Student: This site poses a chemical problem: how do you grip a mostly helical surface where charged side chains, which are costly to bury, lie beside small nonpolar ones? The target is a TetR family transcriptional regulator from Actinomycetes, and the binder is a nanobody.

Target sequence: MKAVTHPAPARTRDRLLDAAAGLITGEGWPAVTMGKLAAQVGVSRQTVYNELGSKAELAEALVLRETERFAERVGEVAAAHPGQPVDGVTAAFRQTLEAARVNPLLLIALGCPKGGQDDFLPLLTTRPEGVLERSVDTVATLFARCYPEAGLTLSEWTVAVEAIVRLLLSHLVQPSGSAAHAVGQMRWVIGRMLGA

Starting nanobody: DVQLVESGGGLVHPGGSLRLSCAASGRTSSILVMGWFRQAPGKDREFVAAIIWSSGSTYYADSVQGRFTISRDNDKNSVYLQMNSLKPEDTAVYYCAAFVPSPRGGRLDFDWYWGRGTQVTVSS

Co-folded model of the target and the binder:
Amino acid sequence: MKAVTHPAPARTRDRLLDAAAGLITGEGWPAVTMGKLAAQVGVSRQTVYNELGSKAELAEALVLRETERFAERVGEVAAAHPGQPVDGVTAAFRQTLEAARVNPLLLIALGCPKGGQDDFLPLLTTRPEGVLERSVDTVATLFARCYPEAGLTLSEWTVAVEAIVRLLLSHLVQPSGSAAHAVGQMRWVIGRMLGA
Amino acid sequence: DVQLVESGGGLVHPGGSLRLSCAASGRTSSILVMGWFRQAPGKDREFVAAIIWSSGSTYYADSVQGRFTISRDNDKNSVYLQMNSLKPEDTAVYYCAAFVPSPRGGRLDFDWYWGRGTQVTVSS
């Protein structure tokens, strides 16, 4: 599920981070070793250490990259729904719900304290509560900028977005039906929050 | 900063076609979305079309669906709007727009950047 554009050749660091993310998704954090990354990308172990540093530094880099990618994907959807805050916020919810089902790093970027990556979370300098707060603040600022017509202050957007993220996490951990059901529920809730 | 330069506007008879171009320069590697908005005299600026840079996914306002096509050239950092079956109601200044990450104070934020606009007039 990578964007299919005509990109410049990926730098070694980005290829190593992609390999690490793939191993996490397929096998979990314990499977991530500098030797496997080196073999998978076709570089020496020395190169891996030079690009990524320690395993703790790798974990931090992965979360930071995922948080930024998450914000960018939400931004793309919001910017493509100008004047349509209910549709745009709902589309962002749907996209995130679908992505988080197959991407454990996204769960961490949303501040989930559990994601099957028990050895990963202790390596991070930012606690799950802080990751959640950062992600919520970024998305709230984005929606406030994209949807001034919604009439919410930034503080109100922050409350709304945190509620939406927490409900998203609840649907991921304890689903109450299909993904379509979850999205339908949330569209109704979002409509009430935004008074559209 | 991102700078956007539109071209291709002009005068056309109803039913005719025009192709608008927009070239981006500056901090173009960060562009997430490019698109077109328009503003007719006495009216608010309205959305016309957008393309998500990474995926190529396109979005259109209902009023232009099926008549207008947005496309891109990644190598030239350019977006195009092919406008077919033009109507007098399409008369407006057309603005190119780009949505770009804009970090502030250690937090990720986003800005819209706008071109100066190009006039499209559909008239007998």

Tutor: None of these binders has been made or assayed, so every structure and outcome is a prediction. Numbering is sequential along each chain, with no antibody scheme. At the start, CDR2 lies against target Glu76 and Ala80, framework Phe37 and Phe47 meet target Pro82, and CDR3 reaches target Leu142 and Arg145. Each candidate is compared with the parent sequence, the best design so far.

Student: What do p.Ile52Arg and p.Tyr59Arg do in CDR2?

Tutor: Predicted affinity is lower. Arg52 keeps isoleucine's contact with target Glu76 and reaches Ala80, but forms no salt bridge. Arg59 adds a hydrogen bond to the target's Ala80 backbone. Meanwhile, binder Asp111 loses its salt bridge to target Arg145, and binder Phe110 leaves target Glu72. Those losses may outweigh the gains.

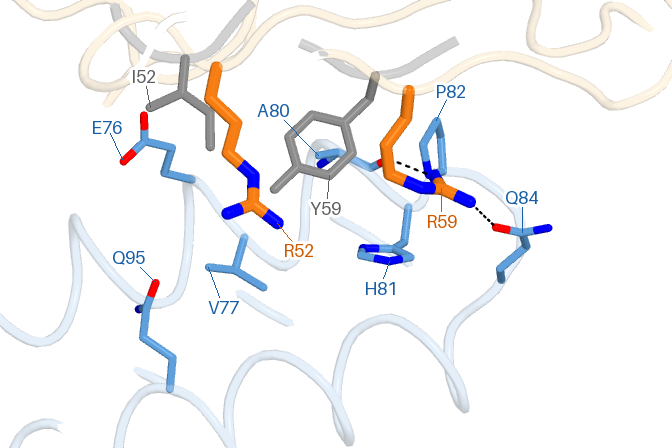
The p.Ile52Arg and p.Tyr59Arg mutations near target Glu76, Ala80 and His81, with old side chains gray, new ones orange and target residues blue. The close-ups each come from a single predicted structure, whose polar contacts are dashed; the discussion ignores those that don't recur across predictions.

Student: And p.Ile52Arg with p.Phe99Leu?

Tutor: This candidate scores below the parent. In CDR3, Phe99 spans target Gly75, Ala79, Leu142 and Cys146, whereas leucine reaches only Ala79. The binder sits differently, with Arg52 meeting target Ala80 instead of Glu76. Leucine may be too small for that nonpolar patch.

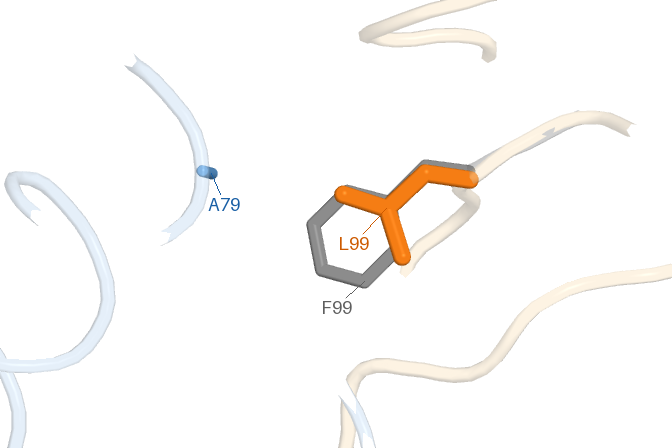
The p.Phe99Leu mutation beside target Ala79, with the old binder overlaid on the new pose.

Student: What about p.Phe99Ile with p.Asp109Glu?

Tutor: Computed binding goes down sharply, and no reliable pose emerges. Isoleucine replaces the broad ring with a branched chain, while glutamate lengthens the CDR3 side chain that pairs with target Arg145. Either could spoil the fit.

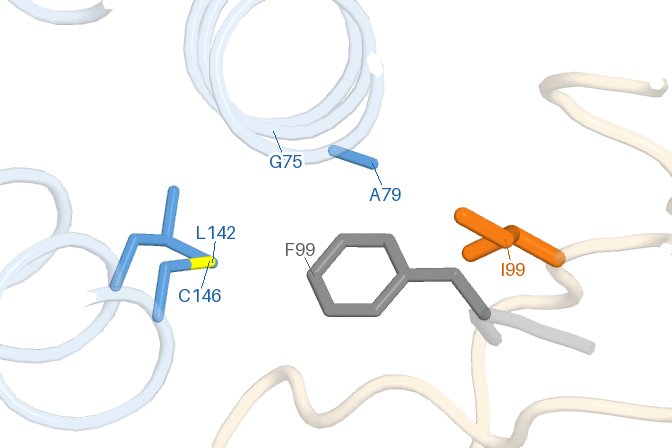
The p.Phe99Ile mutation with target Gly75, Ala79, Leu142 and Cys146.

Student: How do p.Ser54His and p.Phe110Ile fare?

Tutor: They are expected to reduce affinity greatly. In the parent, CDR2 Ser54 hydrogen-bonds to target Glu76, and CDR3 Phe110 covers target Ala71, Glu72 and Leu142. Histidine may be too bulky or isoleucine too small, but the complex is too uncertain to tell.

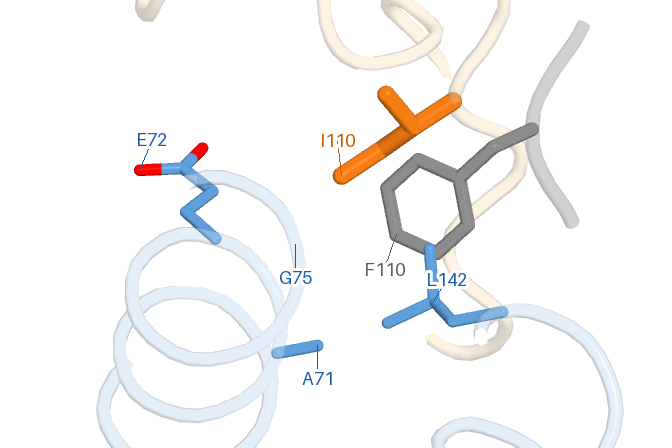
The p.Phe110Ile mutation with target Ala71, Glu72 and Leu142.

Student: Suppose CDR3 takes p.Leu108Pro and p.Trp112Leu.

Tutor: Predicted binding is much reduced, with no dependable placement. The parent's Leu108 only grazes target Glu68, Ala71 and Thr138, while Trp112 rests against target Ala79. Proline restricts the backbone and leucine offers less surface than tryptophan, so both could contribute.

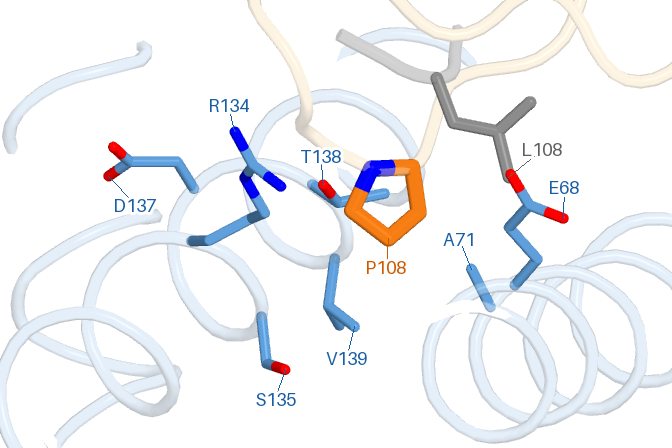
The p.Leu108Pro mutation near target Glu68, Ala71 and Thr138, with the variant overlaid on the parent's pose.

Student: What follows from p.Phe99Thr and p.Asp109Met?

Tutor: The candidate scores far below the parent and has no convincing pose. Threonine puts a small polar group where the ring meets a nonpolar patch, and methionine cannot supply aspartate's salt bridge to target Arg145. The starting design remains the parent sequence.

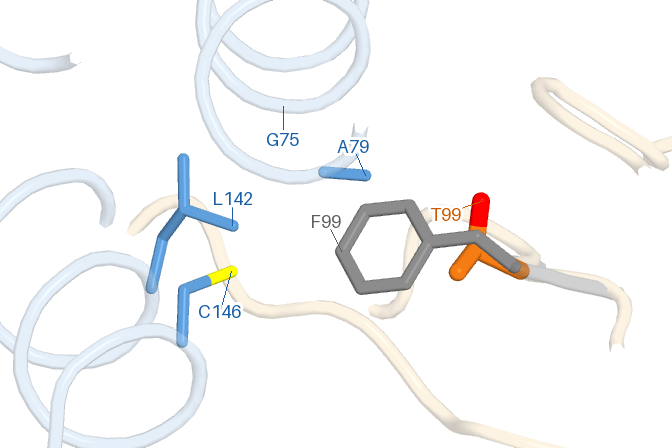
The p.Phe99Thr mutation near target Gly75, Ala79, Leu142 and Cys146, with the variant overlaid on the parent's pose.

Student: And p.Ile52Arg with p.Pro103Arg?

Tutor: Predicted affinity is higher, so both mutations enter the parent sequence. Arg52 now forms a salt bridge with target Glu76 and a hydrogen bond with target Gln95. In CDR3, Pro103 has no lasting contact, but Arg103 pairs with target Glu68. Binder Trp53 and Ser54 also gain backbone hydrogen bonds with target Glu76, though the Asp111 salt bridge goes. Matching the glutamates' charge probably helps, but Arg52 also appears in poorer candidates, so its setting seems to matter.

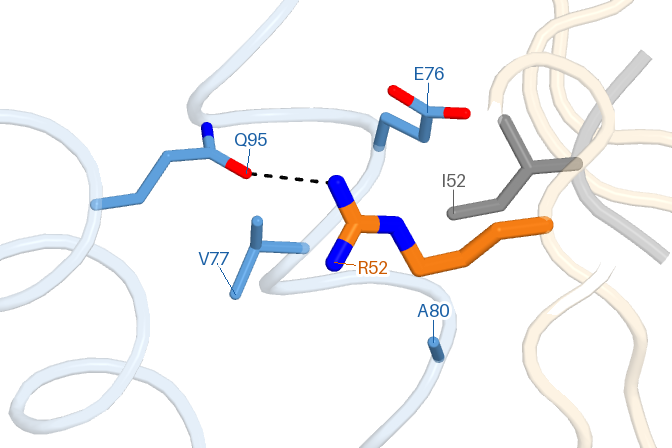
The p.Ile52Arg mutation with target Glu76, Ala80 and Gln95.

Student: What happens with p.Arg103Leu and p.Arg107Leu?

Tutor: Computed binding falls steeply, leaving the pose unresolved. These CDR3 arginines pair with target Glu68 and Asp137, respectively. Leucine can form neither salt bridge, which suggests that this acidic region favors positive partners.

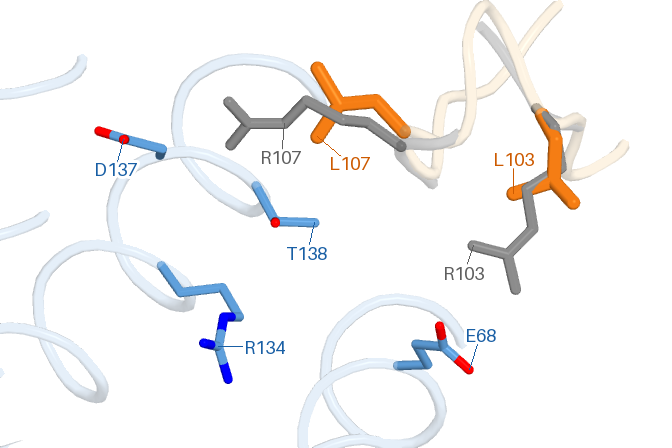
The p.Arg103Leu and p.Arg107Leu mutations with target Glu68 and Asp137.

Student: How about p.Ser55Asp with p.Phe99Leu?

Tutor: Predicted affinity is much lower. Leu99 again reaches only target Ala79. CDR2 Ser55 brushes target Glu76, whereas aspartate makes no stable contact, perhaps because like charges repel. The binder shifts, losing the Trp53 and Ser54 backbone hydrogen bonds and Phe37's contact with target Pro82.

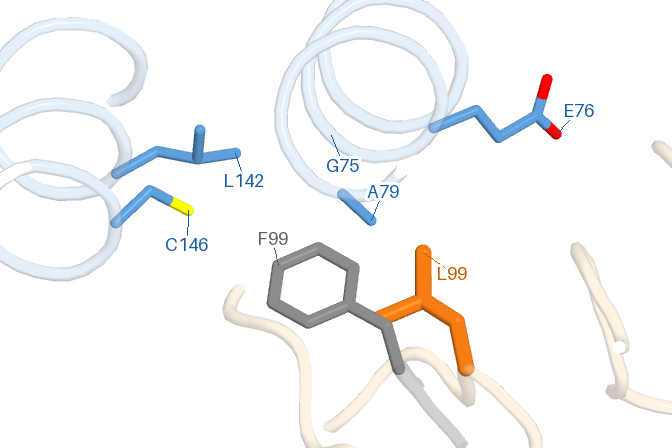
The p.Phe99Leu mutation with target Gly75, Ala79, Leu142 and Cys146.

Student: What do p.Ala50Met and p.Tyr59Arg give?

Tutor: Predicted binding is improved, and both carry forward. In CDR2, Ala50 hardly reaches target Ala80, while the longer methionine settles against it, plausibly filling a gap. Arg59 keeps tyrosine's contacts and adds hydrogen bonds to the target's Ala80 backbone and Gln84. The gain comes despite binder Phe99 losing target Leu142, and neither mutation can take sole credit.

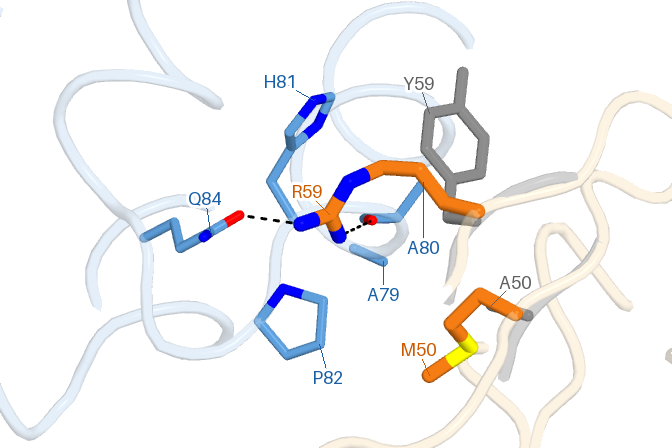
The p.Ala50Met and p.Tyr59Arg mutations with target Ala80, His81 and Gln84.

Student: And p.Arg59Met with p.Phe110Ile?

Tutor: This pair is expected to reduce affinity severely, and no trustworthy complex forms. Methionine cannot make Arg59's side-chain hydrogen bonds, and isoleucine removes the ring against target Ala71, Glu72 and Leu142. Both candidates with Ile110 lose their pose, which casts suspicion on it without isolating it.

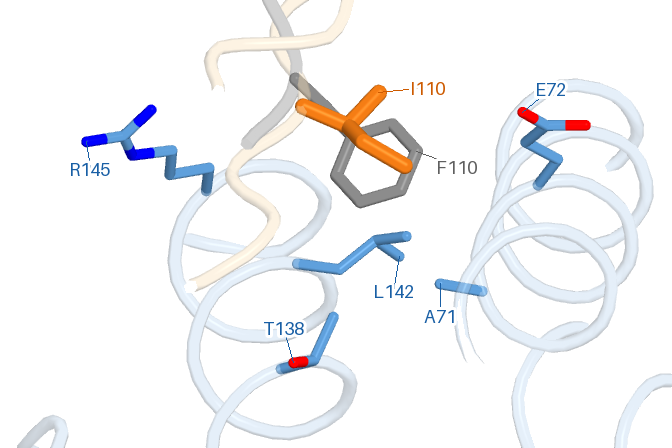
The p.Phe110Ile mutation with target Ala71, Glu72, Leu142 and Arg145.

Student: What of p.Arg59Tyr with p.Leu108Ile?

Tutor: It scores below the parent. Tyr59 still lies against target Ala80 and His81 but lacks arginine's hydrogen bonds. Ile108 keeps target Glu68 and trades Thr138 for Glu72. Either the lost bonds or the altered CDR3 fit could be responsible.

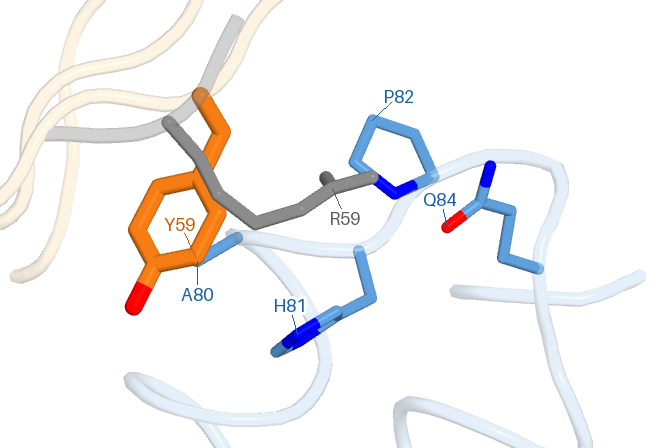
The p.Arg59Tyr mutation with target Ala80, His81 and Gln84.

Student: How do p.Arg104Asn and p.Leu108Pro compare?

Tutor: Computed binding goes down. Asparagine removes a positive CDR3 charge near target Arg145, which should ease repulsion, but makes no lasting contact. Pro108 loses target Glu68 and only skims Thr138 and Thr141. Binder Arg103 loses its salt bridge, and Phe110 trades target Ala71 and Glu72 for Thr138 and Arg145. Proline may be reshaping the loop.

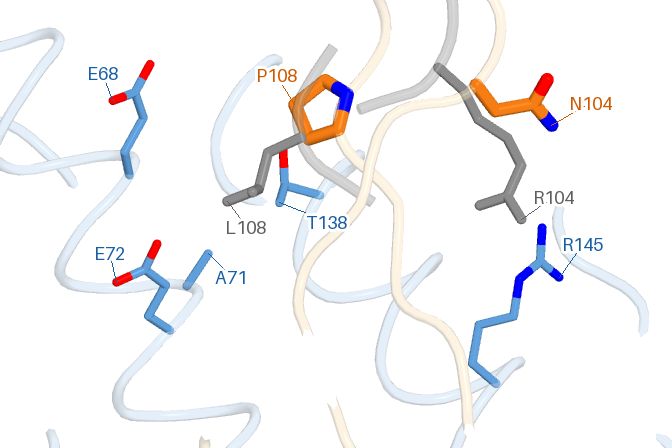
The p.Arg104Asn and p.Leu108Pro mutations with target Glu68, Thr138 and Arg145.

Student: And p.Arg59Tyr with p.Pro101Ser?

Tutor: This candidate scores above the parent and replaces it. In CDR3, Ser101 keeps proline's contact with target Glu72 and adds a hydrogen bond, a natural role for a hydroxyl beside a carboxylate. Tyr59 retains only target Ala80. Binder Arg104 no longer crowds target Arg145, and Phe110 gains target Thr138 and Arg145 while leaving Glu72. Since p.Arg59Tyr also appears in a poorer candidate, serine is the likelier source of the gain.

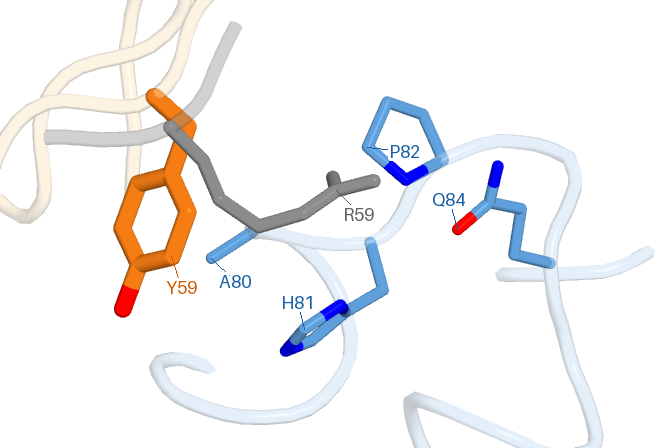
The p.Arg59Tyr mutation with target Ala80, His81 and Gln84.

Student: What about p.Tyr59Phe with p.Leu108Met?

Tutor: Predicted binding is essentially unchanged, and the parent stays. Phe59 meets target Ala80 as tyrosine does, so the hydroxyl seems dispensable. Met108 adds target Ala71 and Thr138 to leucine's Glu68 and Glu72, but binder Arg52, Ser101 and Phe110 each lose some packing, perhaps offsetting that.

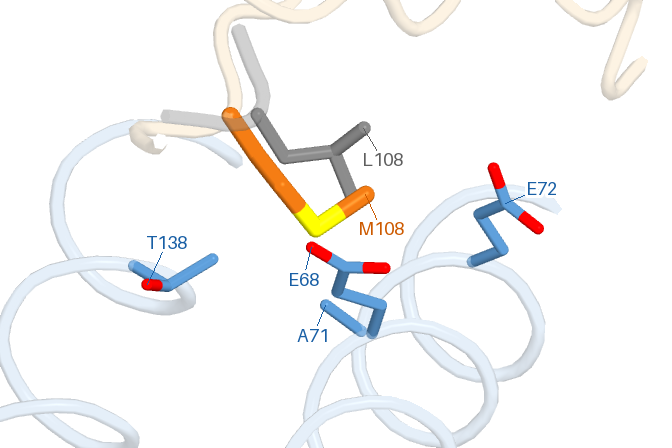
The p.Leu108Met mutation with target Glu68, Ala71, Glu72 and Thr138.

Student: Which design is best overall?

Tutor: The one carrying p.Ala50Met, p.Ile52Arg, p.Pro101Ser and p.Pro103Arg, with tyrosine restored at position 59. It scores far above the start, and its interface is predicted with confidence.

Final nanobody: DVQLVESGGGLVHPGGSLRLSCAASGRTSSILVMGWFRQAPGKDREFVAMIRWSSGSTYYADSVQGRFTISRDNDKNSVYLQMNSLKPEDTAVYYCAAFVSSRRGGRLDFDWYWGRGTQVTVSS

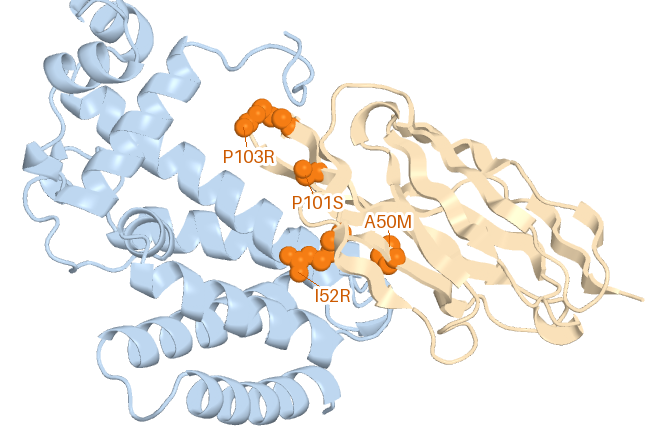
The final complex, with the target pale blue, the binder pale orange and side chains that differ from the start as orange spheres.

Student: So what does this target want from a binder?

Tutor: The predictions favor aromatic rings over its nonpolar patches and matched partners for its charges. Binder Phe99 covers target Ala79 and Cys146, Phe110 meets Ala71, Thr138 and Leu142, and Trp112 meets Ala79, Pro82 and Cys146. Binder Phe37, Phe47 and Met50 gather around target Pro82. Among the polar groups, binder Arg52 and Ser54 engage target Glu76, Ser101 bonds to Glu72, Arg103 pairs with Glu68, and Asp109 pairs with Arg145. Binder position 59 is more tolerant, taking tyrosine, phenylalanine or arginine depending on the other mutations.

The predictions disfavor shrinking the CDR3 aromatics, stripping charge from binder positions 103, 107 or 109, placing an acid near target Glu76, and putting proline at binder position 108. Because the mutations all come in pairs, each of these warnings is an inference.